# Side-chain replacements in a minibinder against a bacterial UmuDC operon-like protein

An arginine in a loop of the target, a bacterial UmuDC operon-like protein, sits just past the end of a β-strand that a 66-residue minibinder pairs with. All structures described here are predictions, and the effect of each replacement on binding is computed from them rather than measured.

Target sequence: MISSEGPEGTLRLDEVTLGFQPKPGCFALQVRGDSMKNAGIFSGDTVVVEPNASPRENQIVAALIDGECTLKRLVRVKGRYFLKAENPSYPELHPRADLVIQGVVRAVIRRLD

Starting binder sequence: MARAERDGVIIIIVEDEDEDSDIRREYLFILPGEDPYRAVEEFIRRVPRRYADEVREALEEALRAQ

Here is the predicted structure of the unmutated complex.
Amino acid sequence: MISSEGPEGTLRLDEVTLGFQPKPGCFALQVRGDSMKNAGIFSGDTVVVEPNASPRENQIVAALIDGECTLKRLVRVKGRYFLKAENPSYPELHPRADLVIQGVVRAVIRRLD
Amino acid sequence: MARAERDGVIIIIVEDEDEDSDIRREYLFILPGEDPYRAVEEFIRRVPRRYADEVREALEEALRAQ
């Protein structure tokens, strides 16, 4: 089942809709803007995040930057891990060691209307 | 703002009014059997601090509606 429309819509998370069984602590974020567009995540999308203390290279993560939650890709550059946007307009690399990872994106839900 | 919806699962929703944020909404899902107070306190750590009291109030309202 896909989440309903509107700001107060019903979001239903189940194994059939997600392709996996959500764990306790899973949360969702509705995306604003285009910082992840090259990962196929667009403004208005909802992403489902699974808490994970040990994300792997090339996963998309939710991280806190200056007290605000944001989405980044975990990348390895010259043997060190960084977080980056998936948009050339946002070239800045954030060292992984400086940031708190909230979890790993496991699903993207997009309404097509 | 923060609000909660109930359908066997408690859902708390925070809409971030800062247009420069790349997250418009954050959703917390509290499954049956979870400790709702612990779940909310963990959630509050990842939303802007100005919403913390609203999130706590939303949980209390959801629990009273049982």

That arginine is target Arg32, which hydrogen-bonds with the binder's loop residues Asp16, Asp18 and Asp22. The binder's third strand then forms backbone hydrogen bonds with target Gln30 and Ala28, while binder Phe29 packs against target Leu11, Leu13, Phe27 and Ala28. Each mutant carries one replacement and is compared with the parent, the best design up to that point.

## Glu26 to Ala

Binder Glu26, in the third strand, packs against target Leu29. Its replacement by Ala is computed to be strongly favorable, and this mutant becomes the parent.

Ala26 only grazes target Ala28 and Leu29, and the binder shifts. Binder Phe43, Arg46 and Pro48 gain contacts with target Phe27, Pro51 and Cys69, respectively, while binder Asp22 loses its hydrogen bond to target Ser35 and binder Arg25 stops packing on target Gln30. Removing a long, charged side chain from a nonpolar surface probably lets the binder settle more snugly.

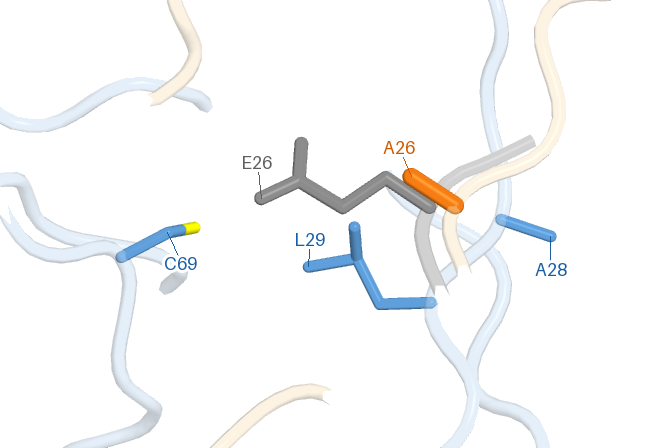
Binder Glu26 to Ala beside target Ala28, Leu29 and Cys69, with the old side chain in gray, the new one in orange and target residues in blue. The close-ups each come from a single predicted structure, whose polar contacts are dashed; a bond that most other predictions lack is treated as absent in the text.

## Tyr27 to Trp

Binder Tyr27, the next strand residue, rests on target Leu11 and Ala28 and pairs with the Ala28 backbone. Trp here is computed to be strongly unfavorable.

The indole keeps those contacts and also reaches target Leu29, Gln30 and Thr46, but binder Pro48 leaves target Cys69. The larger ring may crowd the site despite touching more of it.

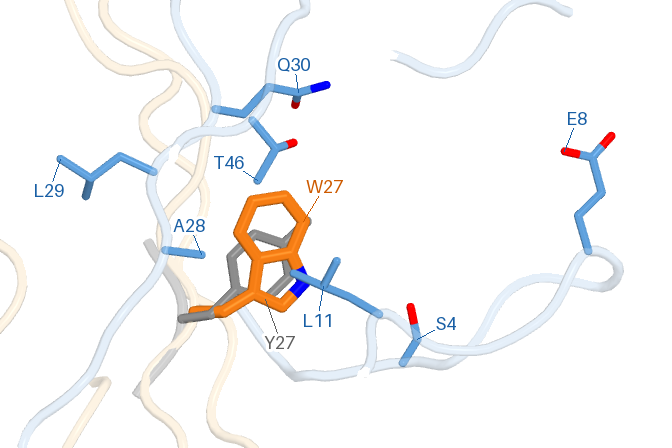
Binder Tyr27 to Trp, with target Leu11, Ala28, Leu29, Gln30 and Thr46.

## Arg25 to Leu

In the parent, binder Arg25 engages the target only through backbone pairing with Gln30. The Leu mutant is computed to be strongly unfavorable.

Leu25 keeps the pairing and packs on target Pro7 and Gln30, and binder Asp22 gains a salt bridge to target Lys72. Binder Ser21, however, loses its hydrogen bond to target Arg32, and binder Pro48 loses target Cys69. These losses may matter, but the local contacts do not explain so large a penalty.

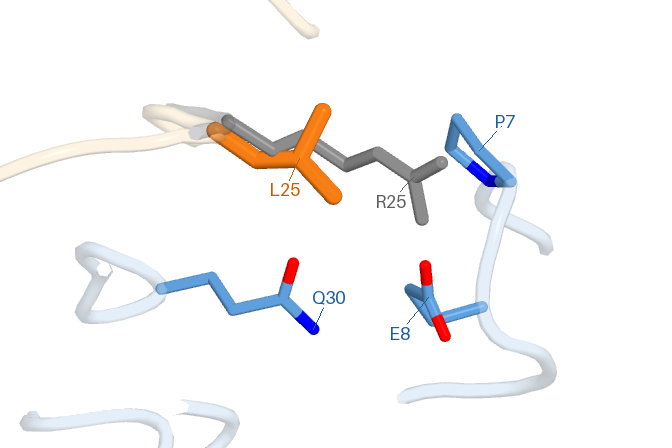
Binder Arg25 to Leu, with target Pro7, Glu8 and Gln30.

## Phe43 to Tyr

Binder Phe43 extends from the first helix to pack on target Phe27. Adding a hydroxyl to make Tyr is computed to be unfavorable.

Tyr43 has no stable contact with the target, although binder Asp22 gains a salt bridge to target Lys72. The polar group probably fits poorly where two nonpolar rings meet.

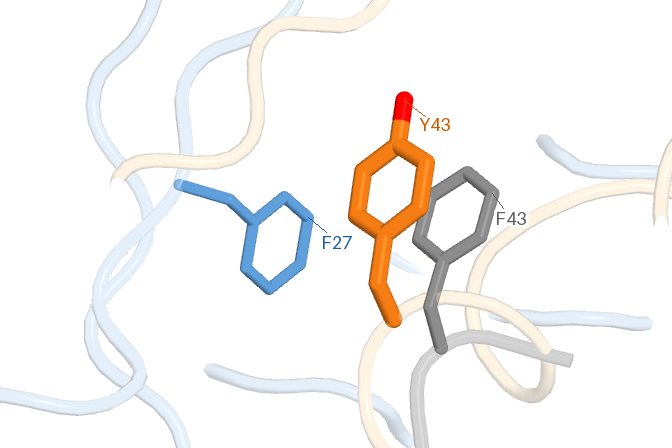
Binder Phe43 to Tyr, with target Phe27.

## Asp20 to Thr

Binder Asp20 lies in the acidic loop and just brushes target Arg32. For Thr, the computed effect is unfavorable.

Thr20 makes no lasting target contact, and binder Pro48 separates from target Cys69. Asp may supply a useful negative charge near the arginine or help shape the loop, though its faint contact leaves the cause uncertain.

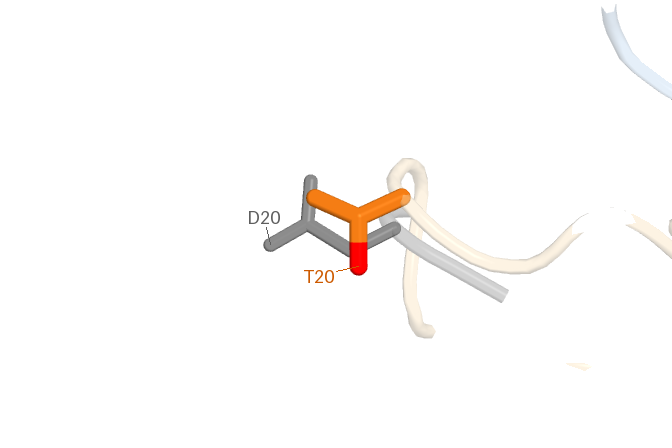
Binder Asp20 to Thr, with no target residue near enough to be drawn.

## Arg24 to Ser

Binder Arg24, in the third strand, pairs with the backbone of target Gln30 and packs against target Arg32, bringing two positive charges together. Ser is computed to be favorable, and the new parent carries both Ser24 and Ala26.

Ser24 retains the pairing and the Arg32 contact, and adds hydrogen bonds to the backbone and side chain of Gln30. Binder Arg25 regains its packing on Gln30, and binder Phe29 forms a backbone hydrogen bond with target Cys26. The gain likely comes from a short hydroxyl side chain that bonds close to the strand while also relieving the repulsion.

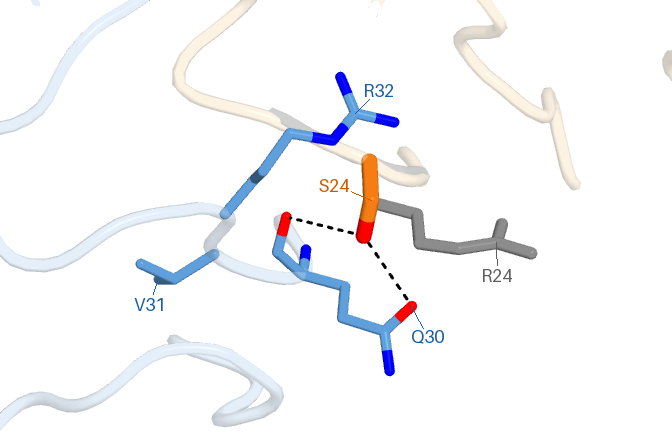
Binder Arg24 to Ser, with target Gln30, Val31 and Arg32.

## Ala26 to Trp

Binder Ala26 makes only light contact with target Ala28 and Leu29. Placing Trp there is computed to be strongly unfavorable.

Trp26 packs on target Phe27, Leu29 and Cys69, and the binder moves. Binder Asp22 and Ile23 gain contacts with target Lys72 and Thr70, but binder Ile23, Arg25 and Leu31 lose theirs with target Arg32, Gln30 and Pro24, respectively. Since both Glu and Trp fare much worse than Ala, this position appears to have little room.

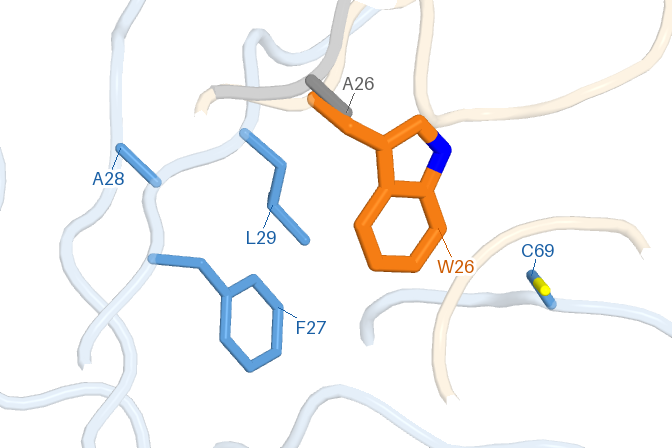
Binder Ala26 to Trp, with target Phe27, Ala28, Leu29 and Cys69.

## Arg25 to Leu alongside Ser24

Binder Arg25 now packs on target Gln30 as well as pairing with its backbone. In this parent, Leu is computed to be roughly neutral and is not carried forward.

Leu25 keeps both interactions and touches target Glu8. Binder Leu31 gains target Lys23, while binder Glu34 loses its hydrogen bond to the backbone of target Gly25. The same replacement was costly next to Arg24, so the extra bonds from Ser24 may make the strand more tolerant.

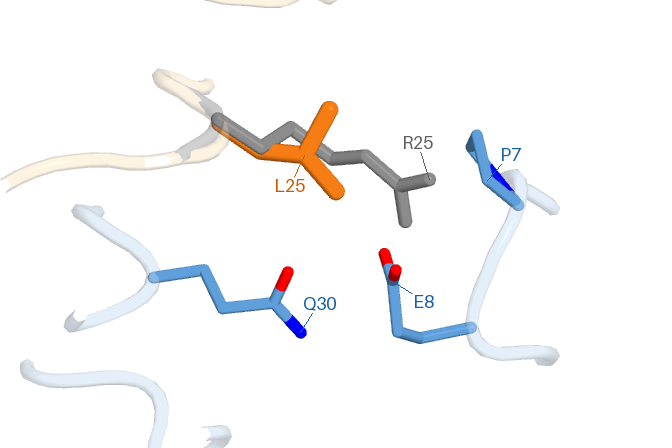
Binder Arg25 to Leu in the Ser24 parent, with target Pro7, Glu8 and Gln30.

## Asp22 to Trp

Binder Asp22, in the loop before the strand, shares a backbone hydrogen bond with target Arg32 and both packs on and hydrogen-bonds to target Thr70. The change to Trp is computed to be unfavorable.

Trp22 keeps the backbone bond and the packing but loses the hydrogen bond to Thr70. Binder Ser24 and Arg25 also stop packing on target Arg32 and Gln30. A bulky ring in place of a small polar group probably disturbs the adjoining strand.

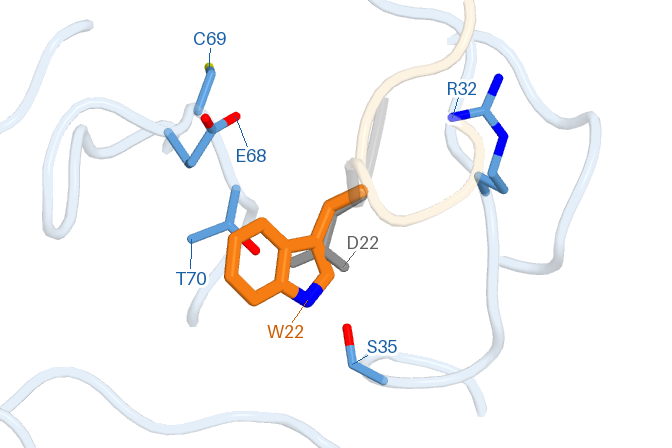
Binder Asp22 to Trp, with target Arg32, Ser35, Glu68, Cys69 and Thr70.

## Tyr27 to Ile

Binder Tyr27 covers target Leu11 and Ala28. With Ile in its place, computed binding is essentially unchanged, and the parent is retained.

Ile27 still packs on and pairs with Ala28 but no longer reaches Leu11. Binder Arg25 loses its packing on target Gln30, and binder Phe29 its bond to target Cys26. An aromatic ring seems dispensable here.

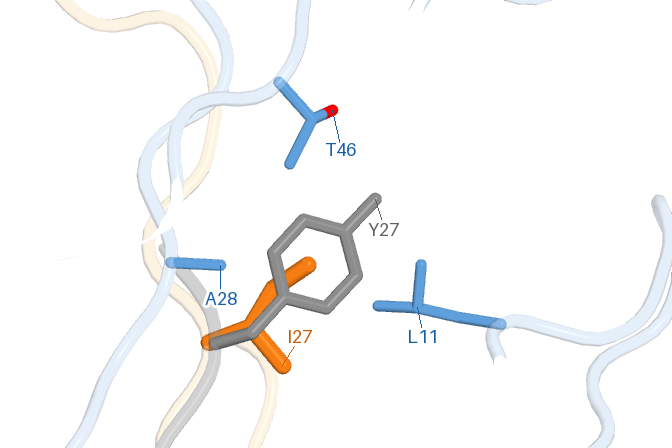
Binder Tyr27 to Ile, with target Leu11, Ala28 and Thr46.

## Asp22 to Ser

Binder Asp22 links the loop to target Arg32 and Thr70. Ser is computed to be about neutral, so Asp stays.

Ser22 preserves the backbone bond to Arg32 and trades the Thr70 contacts for a hydrogen bond to the backbone of target Cys69. Binder Val9 and Ile11 also meet target Ile2 and Ser4. Taken with the Trp mutant, this suggests that small size and hydrogen bonding matter more than charge.

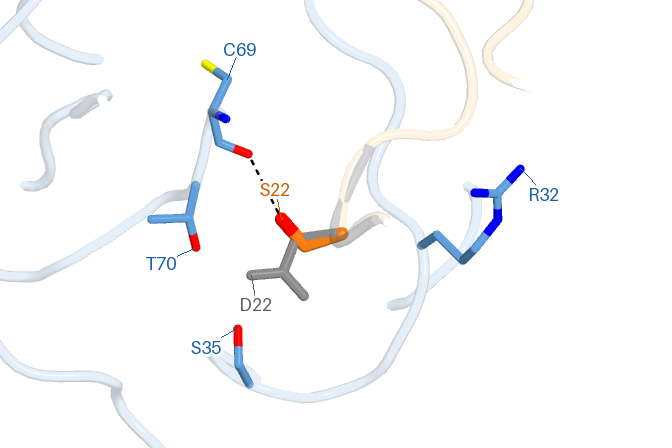
Binder Asp22 to Ser, with target Arg32, Ser35, Cys69 and Thr70.

## Arg50 to His

Binder Arg50, on the second helix, forms a salt bridge with target Glu68. Replacing it with His is computed to be strongly unfavorable.

His50 has no persistent target contact. Binder Ile11, Phe29 and Leu31 pick up contacts near the target's N-terminus, but binder Ile23, Arg25 and Phe29 lose interactions with target Arg32, Gln30 and Cys26. Shorter and mostly uncharged, His probably cannot replace a bridge that helps hold the binder in position.

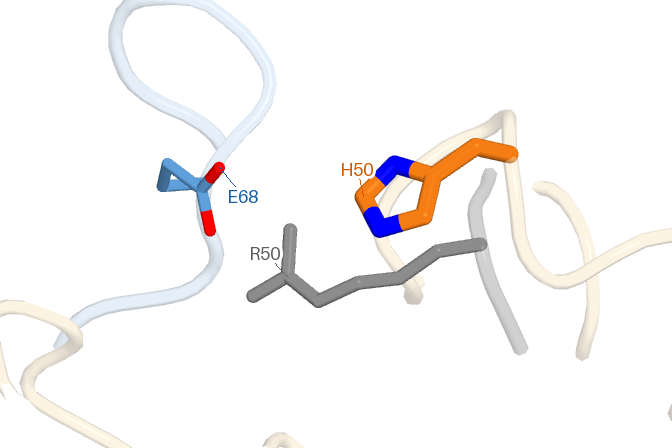
Binder Arg50 to His, with target Glu68.

## Arg25 to Gln

Binder Arg25 meets target Gln30 through both backbone and side chain. The Gln mutant is computed to bind about as well as the parent and is not adopted.

Gln25 keeps only the backbone pairing. With Ser24 present, neither the charge nor the side-chain packing appears to contribute much.

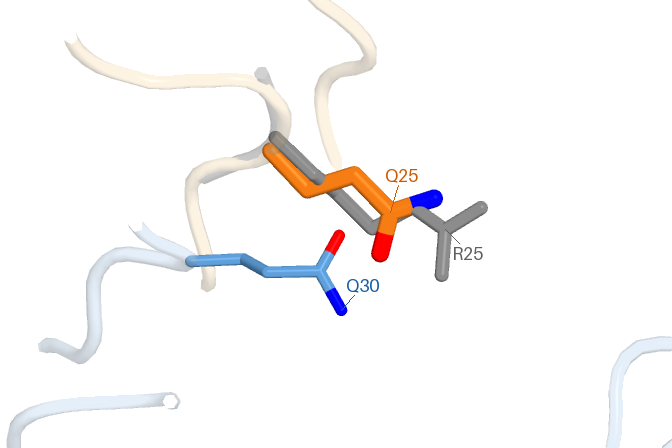
Binder Arg25 to Gln, with target Gln30.

## Ser24 to Tyr

Binder Ser24 makes several hydrogen bonds with target Gln30 and touches target Arg32. Tyr at this position is computed to be unfavorable.

Tyr24 packs along target Gln30, Val31 and Arg32, but only the backbone pairing survives among the hydrogen bonds. Its hydroxyl likely sits too far out to stand in for that of Ser.

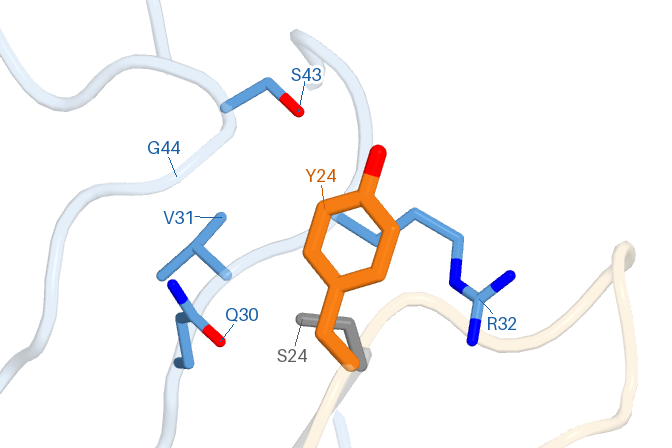
Binder Ser24 to Tyr, with target Gln30, Val31, Arg32, Ser43 and Gly44.

## Tyr27 to Leu

Binder Tyr27 lies against target Leu11 and Ala28 and bonds to the Ala28 backbone. Leu makes little computed difference, and the parent keeps Tyr.

Leu27 reproduces all of these contacts. The site appears to accept several hydrophobic shapes, provided they are smaller than Trp.

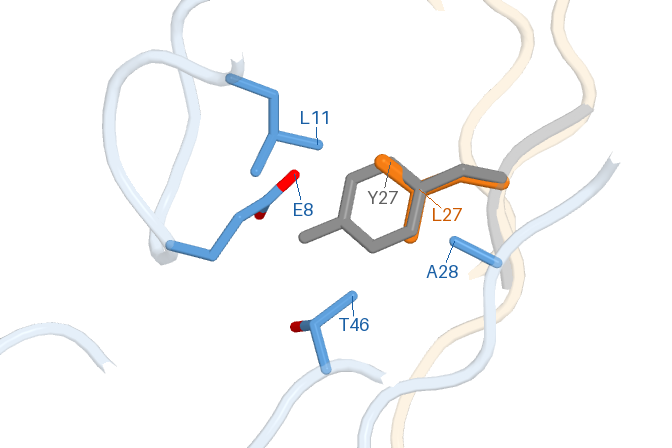
Binder Tyr27 to Leu, with target Glu8, Leu11, Ala28 and Thr46.

## Tyr37 to Arg

Binder Tyr37, in the first helix, has no regular contact with the target. Arg is computed to be close to neutral and is not kept.

Arg37 also stays clear of the target, which probably explains the tolerance. Binder Glu34 loses its bond to target Gly25 without evident cost.

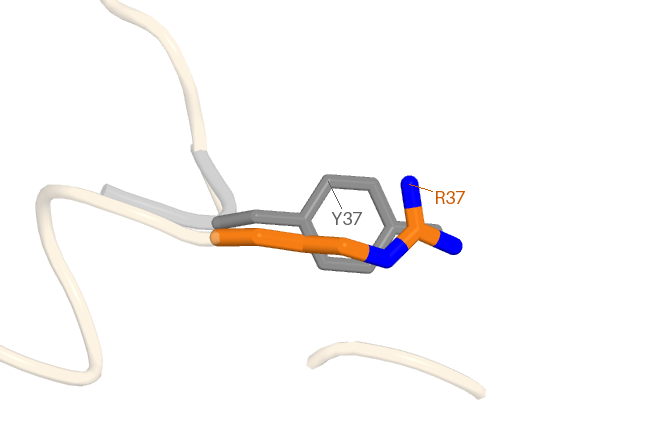
Binder Tyr37 to Arg, with no target residue within drawing range.

## Ser24 to Gln

Binder Ser24 rests against target Arg32 and bonds to both the backbone and side chain of target Gln30. The computed result for Gln is unfavorable.

Gln24 pairs with Gln30 and packs on Gln30 and Arg32, but lacks the additional hydrogen bonds, and the binder shifts. Binder Arg25 gains a bond to Gln30, while binder Glu34 and Arg46 lose theirs to target Gly25 and Asn52. Like Tyr, Gln is uncharged, so the advantage of Ser probably involves its short reach as well as the absence of repulsion.

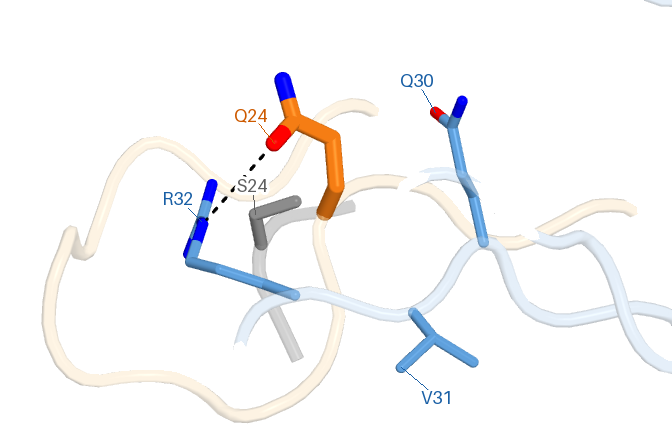
Binder Ser24 to Gln, with target Gln30, Val31 and Arg32.

## Arg25 to Lys

Binder Arg25 pairs with and packs on target Gln30. Lys is computed to have no appreciable effect, leaving the parent in place.

Lys25 maintains both interactions. As with Leu and Gln in this parent, the backbone seems to do most of the work.

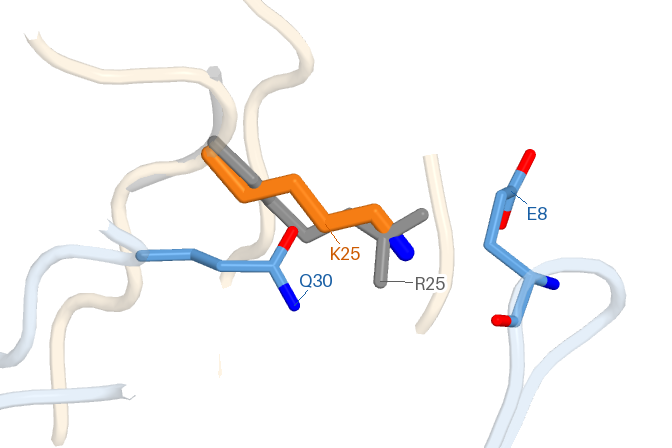
Binder Arg25 to Lys, with target Glu8 and Gln30.

## The final design and what the target favors

The best design carries two replacements, Glu26 to Ala and Arg24 to Ser. It is computed to be much more favorable than the starting binder, and its interface is predicted with confidence.

Final binder sequence: MARAERDGVIIIIVEDEDEDSDISRAYLFILPGEDPYRAVEEFIRRVPRRYADEVREALEEALRAQ

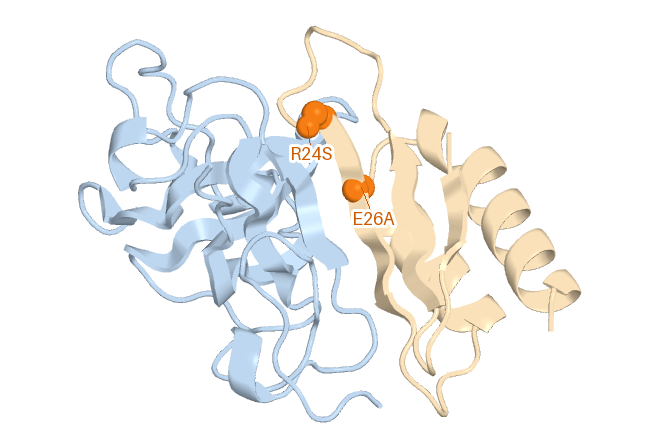
The final complex, with the target in pale blue, the binder in pale orange, and binder Ser24 and Ala26 as orange spheres.

The predictions favor a binder strand that pairs with target Gln30, Ala28 and Cys26, with small side chains at two key positions. Binder position 24 does best with Ser, which bonds to target Gln30 and places no positive charge beside target Arg32. Position 26 does best with Ala opposite target Leu29. Position 27 accepts Tyr, Leu or Ile over target Ala28, and position 25 is permissive when Ser24 is present.

Around this strand, the models favor Asp at binder position 20, a small polar residue at 22, Phe43 against target Phe27, and Arg50 bridging to target Glu68. Binder Ile23 and Phe29 supply hydrophobic packing, though neither was varied. The predictions argue against Trp at 22, 26 or 27, long side chains at 24 or 26, a hydroxyl on the ring at 43, and loss of the salt bridge at 50. On this surface, larger side chains that touch more target residues are repeatedly computed to bind less well.